# Mutating an antibody against a DUF433 protein

The target is a bacterial DUF433 domain-containing protein: MFQPTQYNLIQKTPGVCGGNARIRDTRIPVWTLVSFRQQGVSEQELLENYPGLNQQDLTAAWSYYAQHSAEIDQIIADDN

The starting antibody Fv, with heavy (H:) and light (L:) chains each numbered sequentially and target residues left unprefixed: VH: QVQLQQPGAELVKPGASVKLSCKASGYSFSSSYMHWVKQRPGHGLEWIGEIYPSNGGTNYNEKIQKKATLTADKSSSTAFMQLSSLTSEDSAVYYCARDTGSPYFDVWGAGTTVTVSS VL: DILLTQSPAILSVSPGERVSFSCRASQSIEKQLHWYQQRTNGSPRLLIKYADKLESGIPSRFSGSGSGTDFTLSINSVESEDIANYYCQQGKSLPLTFGSGTKLEIK

In silico complex, binder last:
Amino acid sequence: MFQPTQYNLIQKTPGVCGGNARIRDTRIPVWTLVSFRQQGVSEQELLENYPGLNQQDLTAAWSYYAQHSAEIDQIIADDN
Amino acid sequence: QVQLQQPGAELVKPGASVKLSCKASGYSFSSSYMHWVKQRPGHGLEWIGEIYPSNGGTNYNEKIQKKATLTADKSSSTAFMQLSSLTSEDSAVYYCARDTGSPYFDVWGAGTTVTVSS
Amino acid sequence: DILLTQSPAILSVSPGERVSFSCRASQSIEKQLHWYQQRTNGSPRLLIKYADKLESGIPSRFSGSGSGTDFTLSINSVESEDIANYYCQQGKSLPLTFGSGTKLEIK
């Protein structure tokens, strides 16, 4: 089955979030979500802190990271 | 505890510039946009602009005469707004505020009162 | 730009009464409407996010509703500490905009 909602869940837009990958049309970058997960923040806590997101959005973020780990790891490292 | 610290007051002369600071603590400074909001008596709240500290990218309210230049220093977790060519219309309280990606502002500084007086 | 029109400019009520604040957007902002309280000499404080989601730490007497263009903030039993200005803010598009505010007074 083709899953078109996943098709546009992650996008890059010049001038938004520094051009970094973000969730749908939100201003919530994938790297921020990954960074919080690496610090031990649970998915439930993430959804509470980002009420504009749903579980499908988090799943898309983790899938993006799995396929683009060098990109995301570099952004996190540059954040300090 | 997430906090945004701003100095309380600045007194400046017409035509001068002032650089306002907003020091963030209790969260990763680069993880959220920082916004600046102006409040003059009788005029409510007016959005000035925003900065993304991760790379310094900015957006400004283009409907207002541009007076502000936004910068951020990641090493000190401090956002700055420079206001230039000050007039009495620039006398106001200036707030910094953190957005959470909607955007909406979950943490606000206490505001800096700028008084432009000859 | 998205204009937010708040009405009335002033609400004057007795303690314990229910009050409602209106905010109308010039175009659909879905649920990207947020409410703030500002007490005299204070900074704004987030009350309601995404039209109807209560912010952590805000008393349950506050609630929000609406979608599209018409939004309401309600206090089901006003207390003296609720004396303040109330602002709506849209997060749908830049420039971000606020309503002109509604002042709540206690008779």

All structures and outcomes here are computed predictions, untested by experiment.

## Mutant 1

Q: H:S31 grazes W31 and T32, and H:P103 rests against R27. What does H:S31N + H:P103Y do?

A: Predicted binding is reduced. The antibody cannot be placed reliably, so contacts offer no explanation.

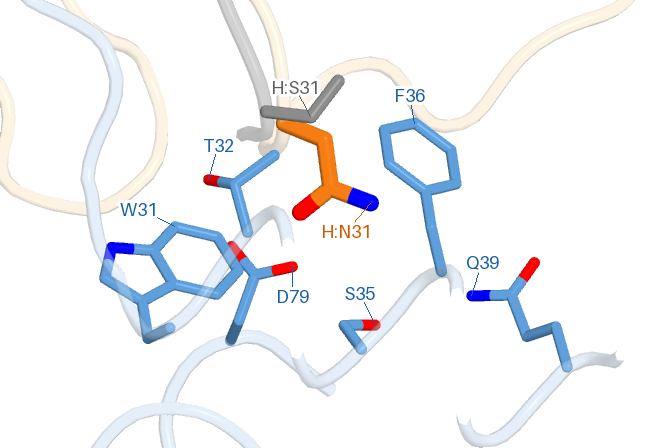
H:S31N near W31 and T32, with the old side chain gray, the new one orange and target residues blue. These views use one predicted model apiece and draw its polar contacts as dashes; a bond that most other predictions lack is treated as absent in the text.

## Mutant 2

Q: H:T100 brushes I28 and Y50, while L:K53 lies against P51. How does H:T100M + L:K53L fare?

A: Predicted affinity increases, making this the parent. H:M100 settles against Y50 and L:L53 keeps the P51 contact. Greasier side chains plausibly suit these two rings, though either mutation could be responsible.

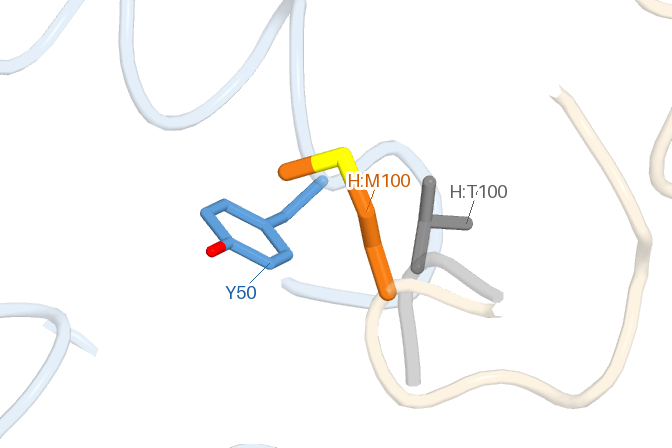
H:T100M beside Y50.

## Mutant 3

Q: H:S28 hydrogen-bonds to D79, and H:D99 forms a salt bridge with R27. What follows from H:S28Q + H:D99Y?

A: Predicted affinity decreases. H:Q28 bonds to both S35 and D79, but H:Y99 merely leans on R27, and H:G101 loses its backbone bond to that arginine. Giving up those two links probably outweighs the contacts gained.

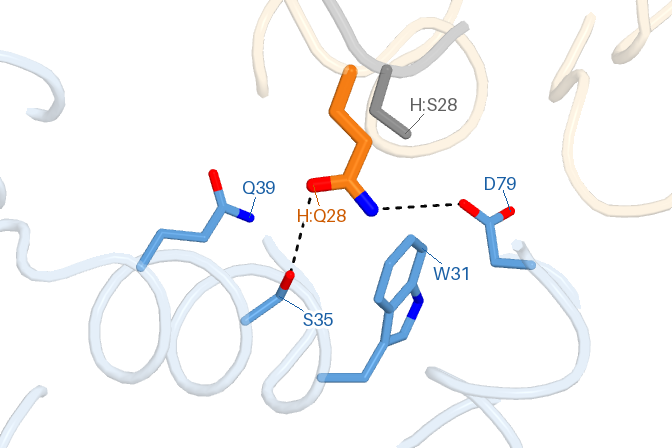
H:S28Q near S35 and D79.

## Mutant 4

Q: H:G101, in CDR-H3, makes a backbone-to-backbone hydrogen bond with R27. What happens with H:G101Q?

A: Predicted binding is reduced. Glutamine reaches I28, Y50 and the N49 backbone, but the R27 bond disappears, as does L:Y50's contact with G52. Glycine may let the loop approach more closely.

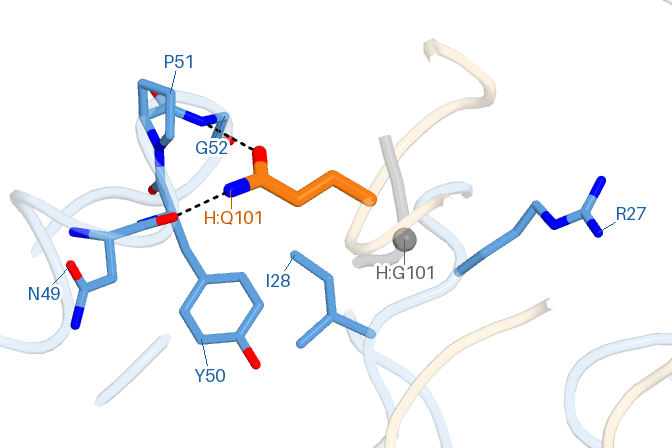
H:G101Q among R27, I28, N49 and Y50.

## Mutant 5

Q: H:Y33 bonds to the C17 backbone and lies against R27, while L:Y50 covers P51 and G52. What about H:Y33D + L:Y50F?

A: Predicted affinity decreases sharply, and no dependable binding mode emerges. Losing the H:Y33 ring is the more drastic change, but the pair cannot assign blame.

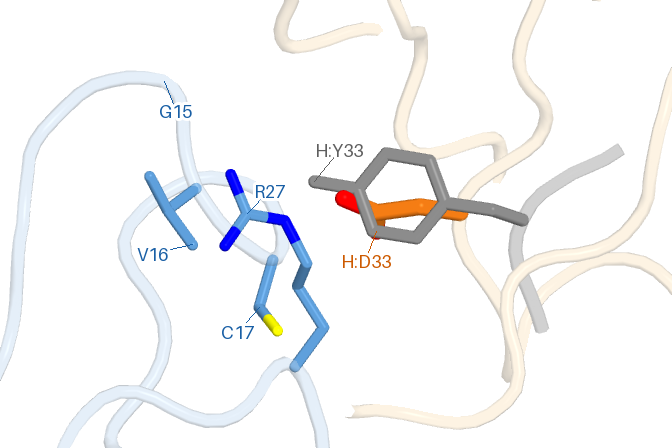
H:Y33D near C17 and R27.

## Mutant 6

Q: H:M100 sits against Y50, and L:L94 skims R27. How does H:M100L + L:L94M compare?

A: Predicted binding is reduced. Both swaps are conservative, yet the modelled placement becomes uncertain, leaving the cause open.

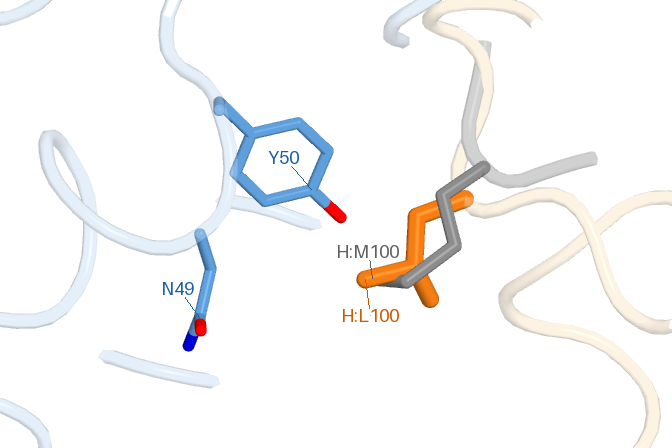
H:M100L near N49 and Y50.

## Mutant 7

Q: H:S54, in CDR-H2, has no consistent contact with the target. What does H:S54H change?

A: Predicted binding is improved, and this becomes the parent. Histidine touches W31, I75 and D79 and hydrogen-bonds to the I75 backbone. Its polar ring appears to span a gap that serine is too short to cross.

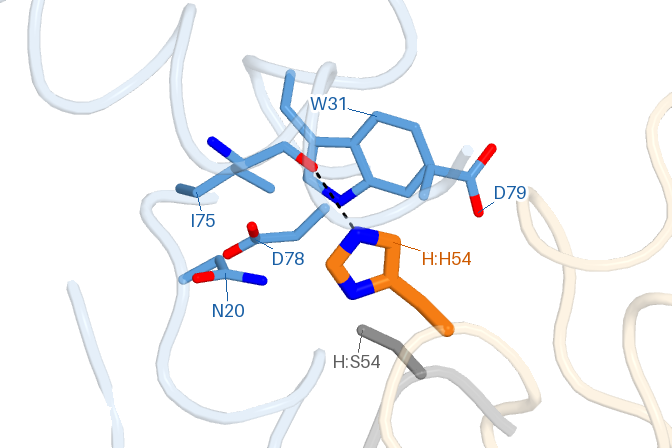
H:S54H with W31, I75 and D79.

## Mutant 8

Q: H:S30 hydrogen-bonds to D79, and H:G101 to the R27 backbone. What comes of H:S30Y + H:G101T?

A: There is a large decrease in predicted affinity, with no trustworthy complex to inspect. Either larger residue could crowd a close contact, and trouble at H:G101 would fit mutant 4.

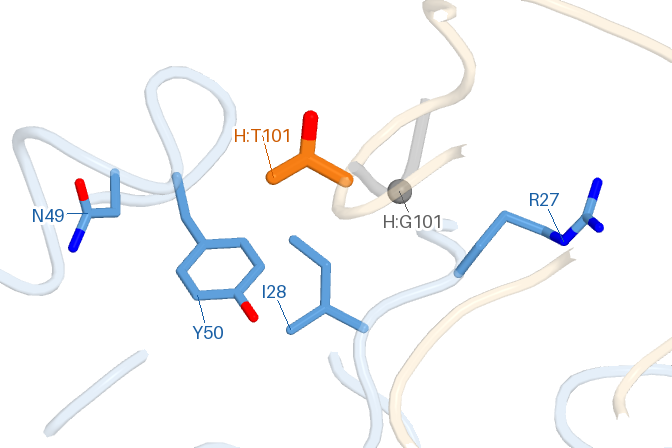
H:G101T near R27, I28 and Y50.

## Mutant 9

Q: H:S102, in CDR-H3, makes no lasting target contact. What is the effect of H:S102E?

A: Predicted affinity increases greatly, giving a new parent. Glutamate lies along P51 and hydrogen-bonds to the G52 backbone, and H:Y104 now meets P51 too. The likely advantage is reach, with a carbon stem for the proline and a carboxylate for the backbone.

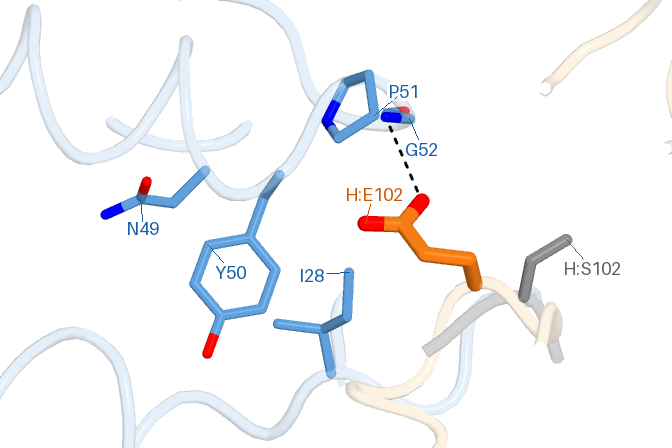
H:S102E beside P51 and G52.

## Mutant 10

Q: In this parent, H:H54 touches W31 and D79, and H:E102 holds P51 and G52. Where does H:H54Y + H:E102S lead?

A: Predicted binding is reduced. H:Y54 contacts W31, I75 and D79, but H:S102 only brushes I28, and H:Y104 leaves P51. Given mutant 9, removing the glutamate is the probable cause.

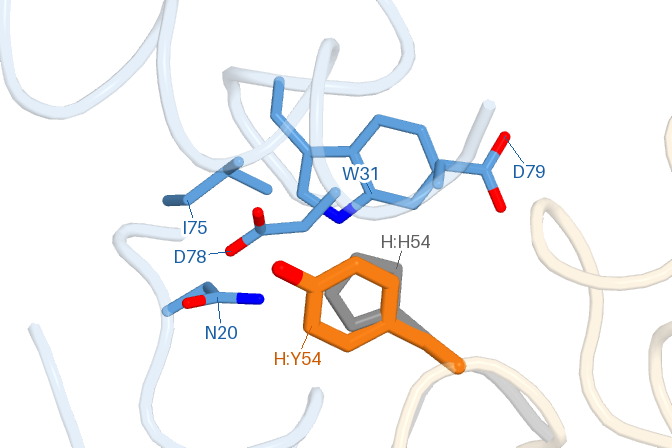
H:H54Y near W31, I75 and D79.

## Mutant 11

Q: H:Y33, in CDR-H1, links the C17 backbone with R27. What does H:Y33V do alone?

A: Predicted affinity decreases steeply. Valine still touches R27 but cannot bond to C17. Farther away, H:M100 loses Y50 and H:Y104 loses P51, suggesting that the tyrosine helps position the whole interface.

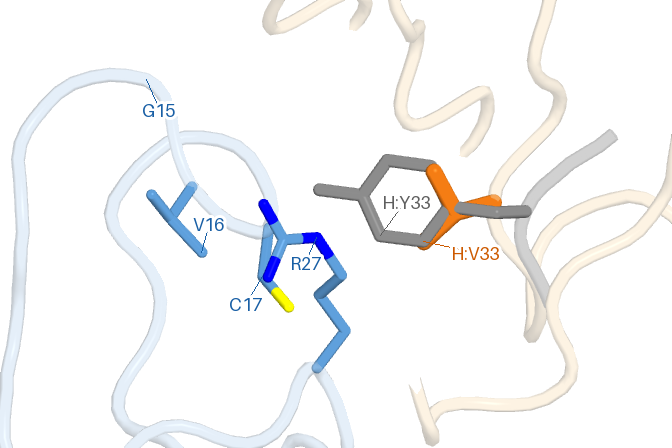
H:Y33V with C17 and R27.

## Mutant 12

Q: Near H:Y33 and its contacts with C17 and R27, H:H35 lightly touches R27. How about H:Y33G + H:H35S?

A: Predicted binding is greatly reduced, and the antibody finds no convincing position. Shrinking both residues probably hollows out the surface that receives R27.

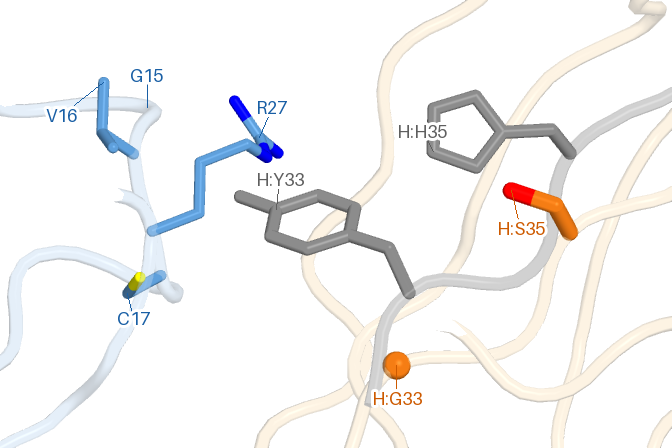
H:Y33G + H:H35S near C17 and R27.

## Mutant 13

Q: H:S30 bonds to D79, and L:Y50 rests over P51 and G52. What results from H:S30E + L:Y50P?

A: Predicted affinity decreases by a wide margin. H:E30 presses a negative charge against D79, while L:P50 hardly reaches P51. Both repulsion and lost aromatic packing could contribute.

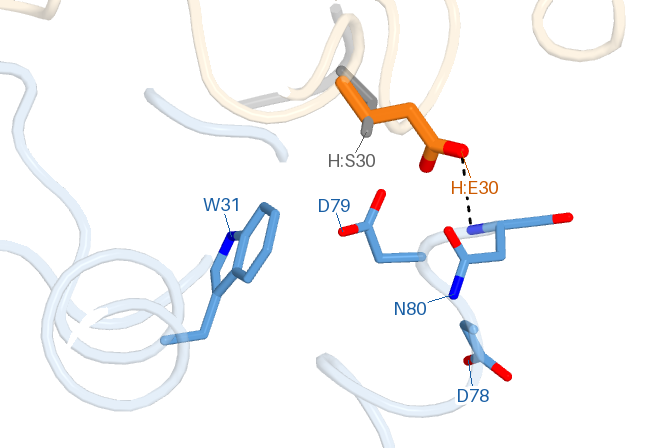
H:S30E near D78 and D79.

## Mutant 14

Q: H:S31 now sits against W31 and T32, and H:H54 against W31 and D79. What does H:S31P + H:H54Y bring?

A: Predicted binding is essentially unchanged, so the parent stays. H:P31 retains W31, H:Y54 instead touches G18 and bonds to N20, and H:Y52 loses its bond to W31. Gains and losses may cancel. Seeing H:Y54 tolerated here also supports blaming H:E102S in mutant 10.

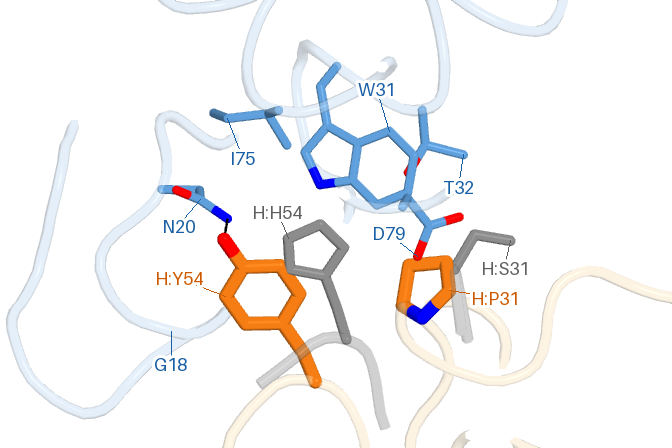
H:S31P + H:H54Y with G18, N20 and W31.

## Mutant 15

Q: H:Y33 offers its hydroxyl to the C17 backbone and its ring to R27. What happens with H:Y33E?

A: Predicted binding is strongly reduced. Glutamate keeps both contacts, so they alone do not explain the drop. As with valine, H:M100 and H:Y104 lose their partners, hinting that the ring's size and shape matter.

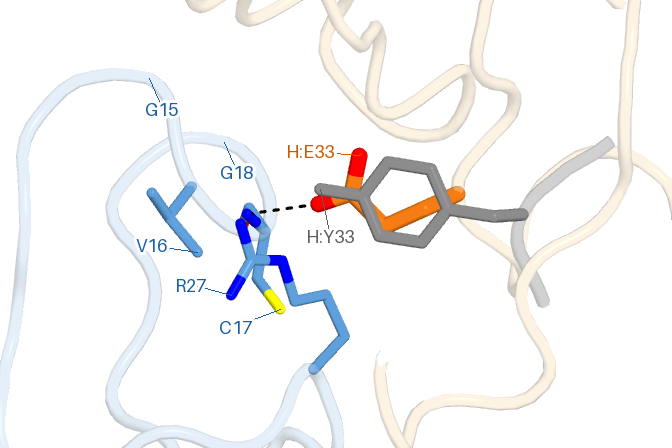
H:Y33E with C17 and R27.

## Mutant 16

Q: H:P103 only grazes R27 in this parent, and L:Q32 has no regular target contact. How does H:P103L + L:Q32K turn out?

A: Predicted affinity increases, and both mutations are kept. H:L103 nestles against R27, L:K32 brushes D25, and H:E102 gains I28. Leucine may cover the arginine's carbon stem while lysine weakly attracts the aspartate, but neither is tried alone.

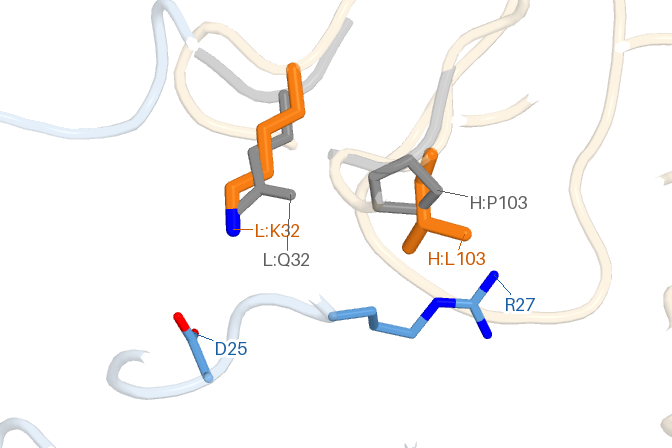
H:P103L + L:Q32K near D25 and R27.

## What this target wants

Mutant 16 is the best design overall, with a confidently modelled interface and predicted binding far above the start. It carries H:S54H + H:T100M + H:S102E + H:P103L + L:Q32K + L:K53L.

Its sequence: VH: QVQLQQPGAELVKPGASVKLSCKASGYSFSSSYMHWVKQRPGHGLEWIGEIYPHNGGTNYNEKIQKKATLTADKSSSTAFMQLSSLTSEDSAVYYCARDMGELYFDVWGAGTTVTVSS VL: DILLTQSPAILSVSPGERVSFSCRASQSIEKKLHWYQQRTNGSPRLLIKYADLLESGIPSRFSGSGSGTDFTLSINSVESEDIANYYCQQGKSLPLTFGSGTKLEIK

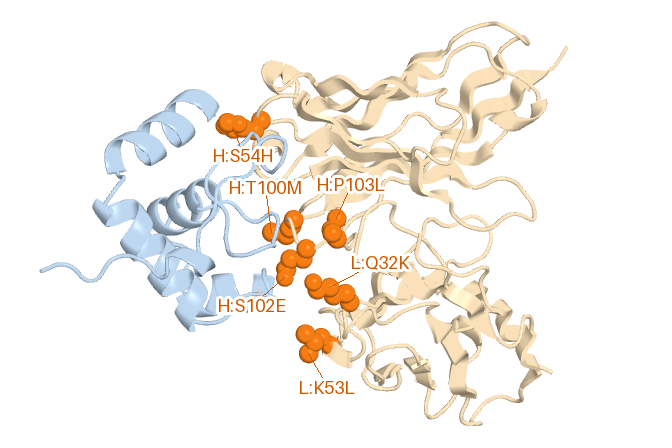
The final complex, with the target pale blue, the binder pale orange and mutated side chains as orange spheres.

The predictions favor surrounding R27 with salt bridges from H:E50 and H:D99, a backbone bond from H:G101, and packing from H:Y33 and H:L103. H:Y33 also bonds to C17, and every mutant replacing it fares far worse in the predictions.

Along the target's Y50, P51 and G52, they favor hydrophobic cover from H:M100 and L:Y50, with L:K49 also against P51. A glutamate reaching the G52 backbone, H:E102, gives the largest predicted gain.

Around W31 and D79, they favor rings at H:Y52 and H:H54, and a small hydrogen-bond donor at H:S30.

They argue against shrinking H:Y33 or adding a side chain at H:G101. Less certainly, since the evidence comes from paired mutations, they discourage removing the H:D99 charge or placing an acid beside D79.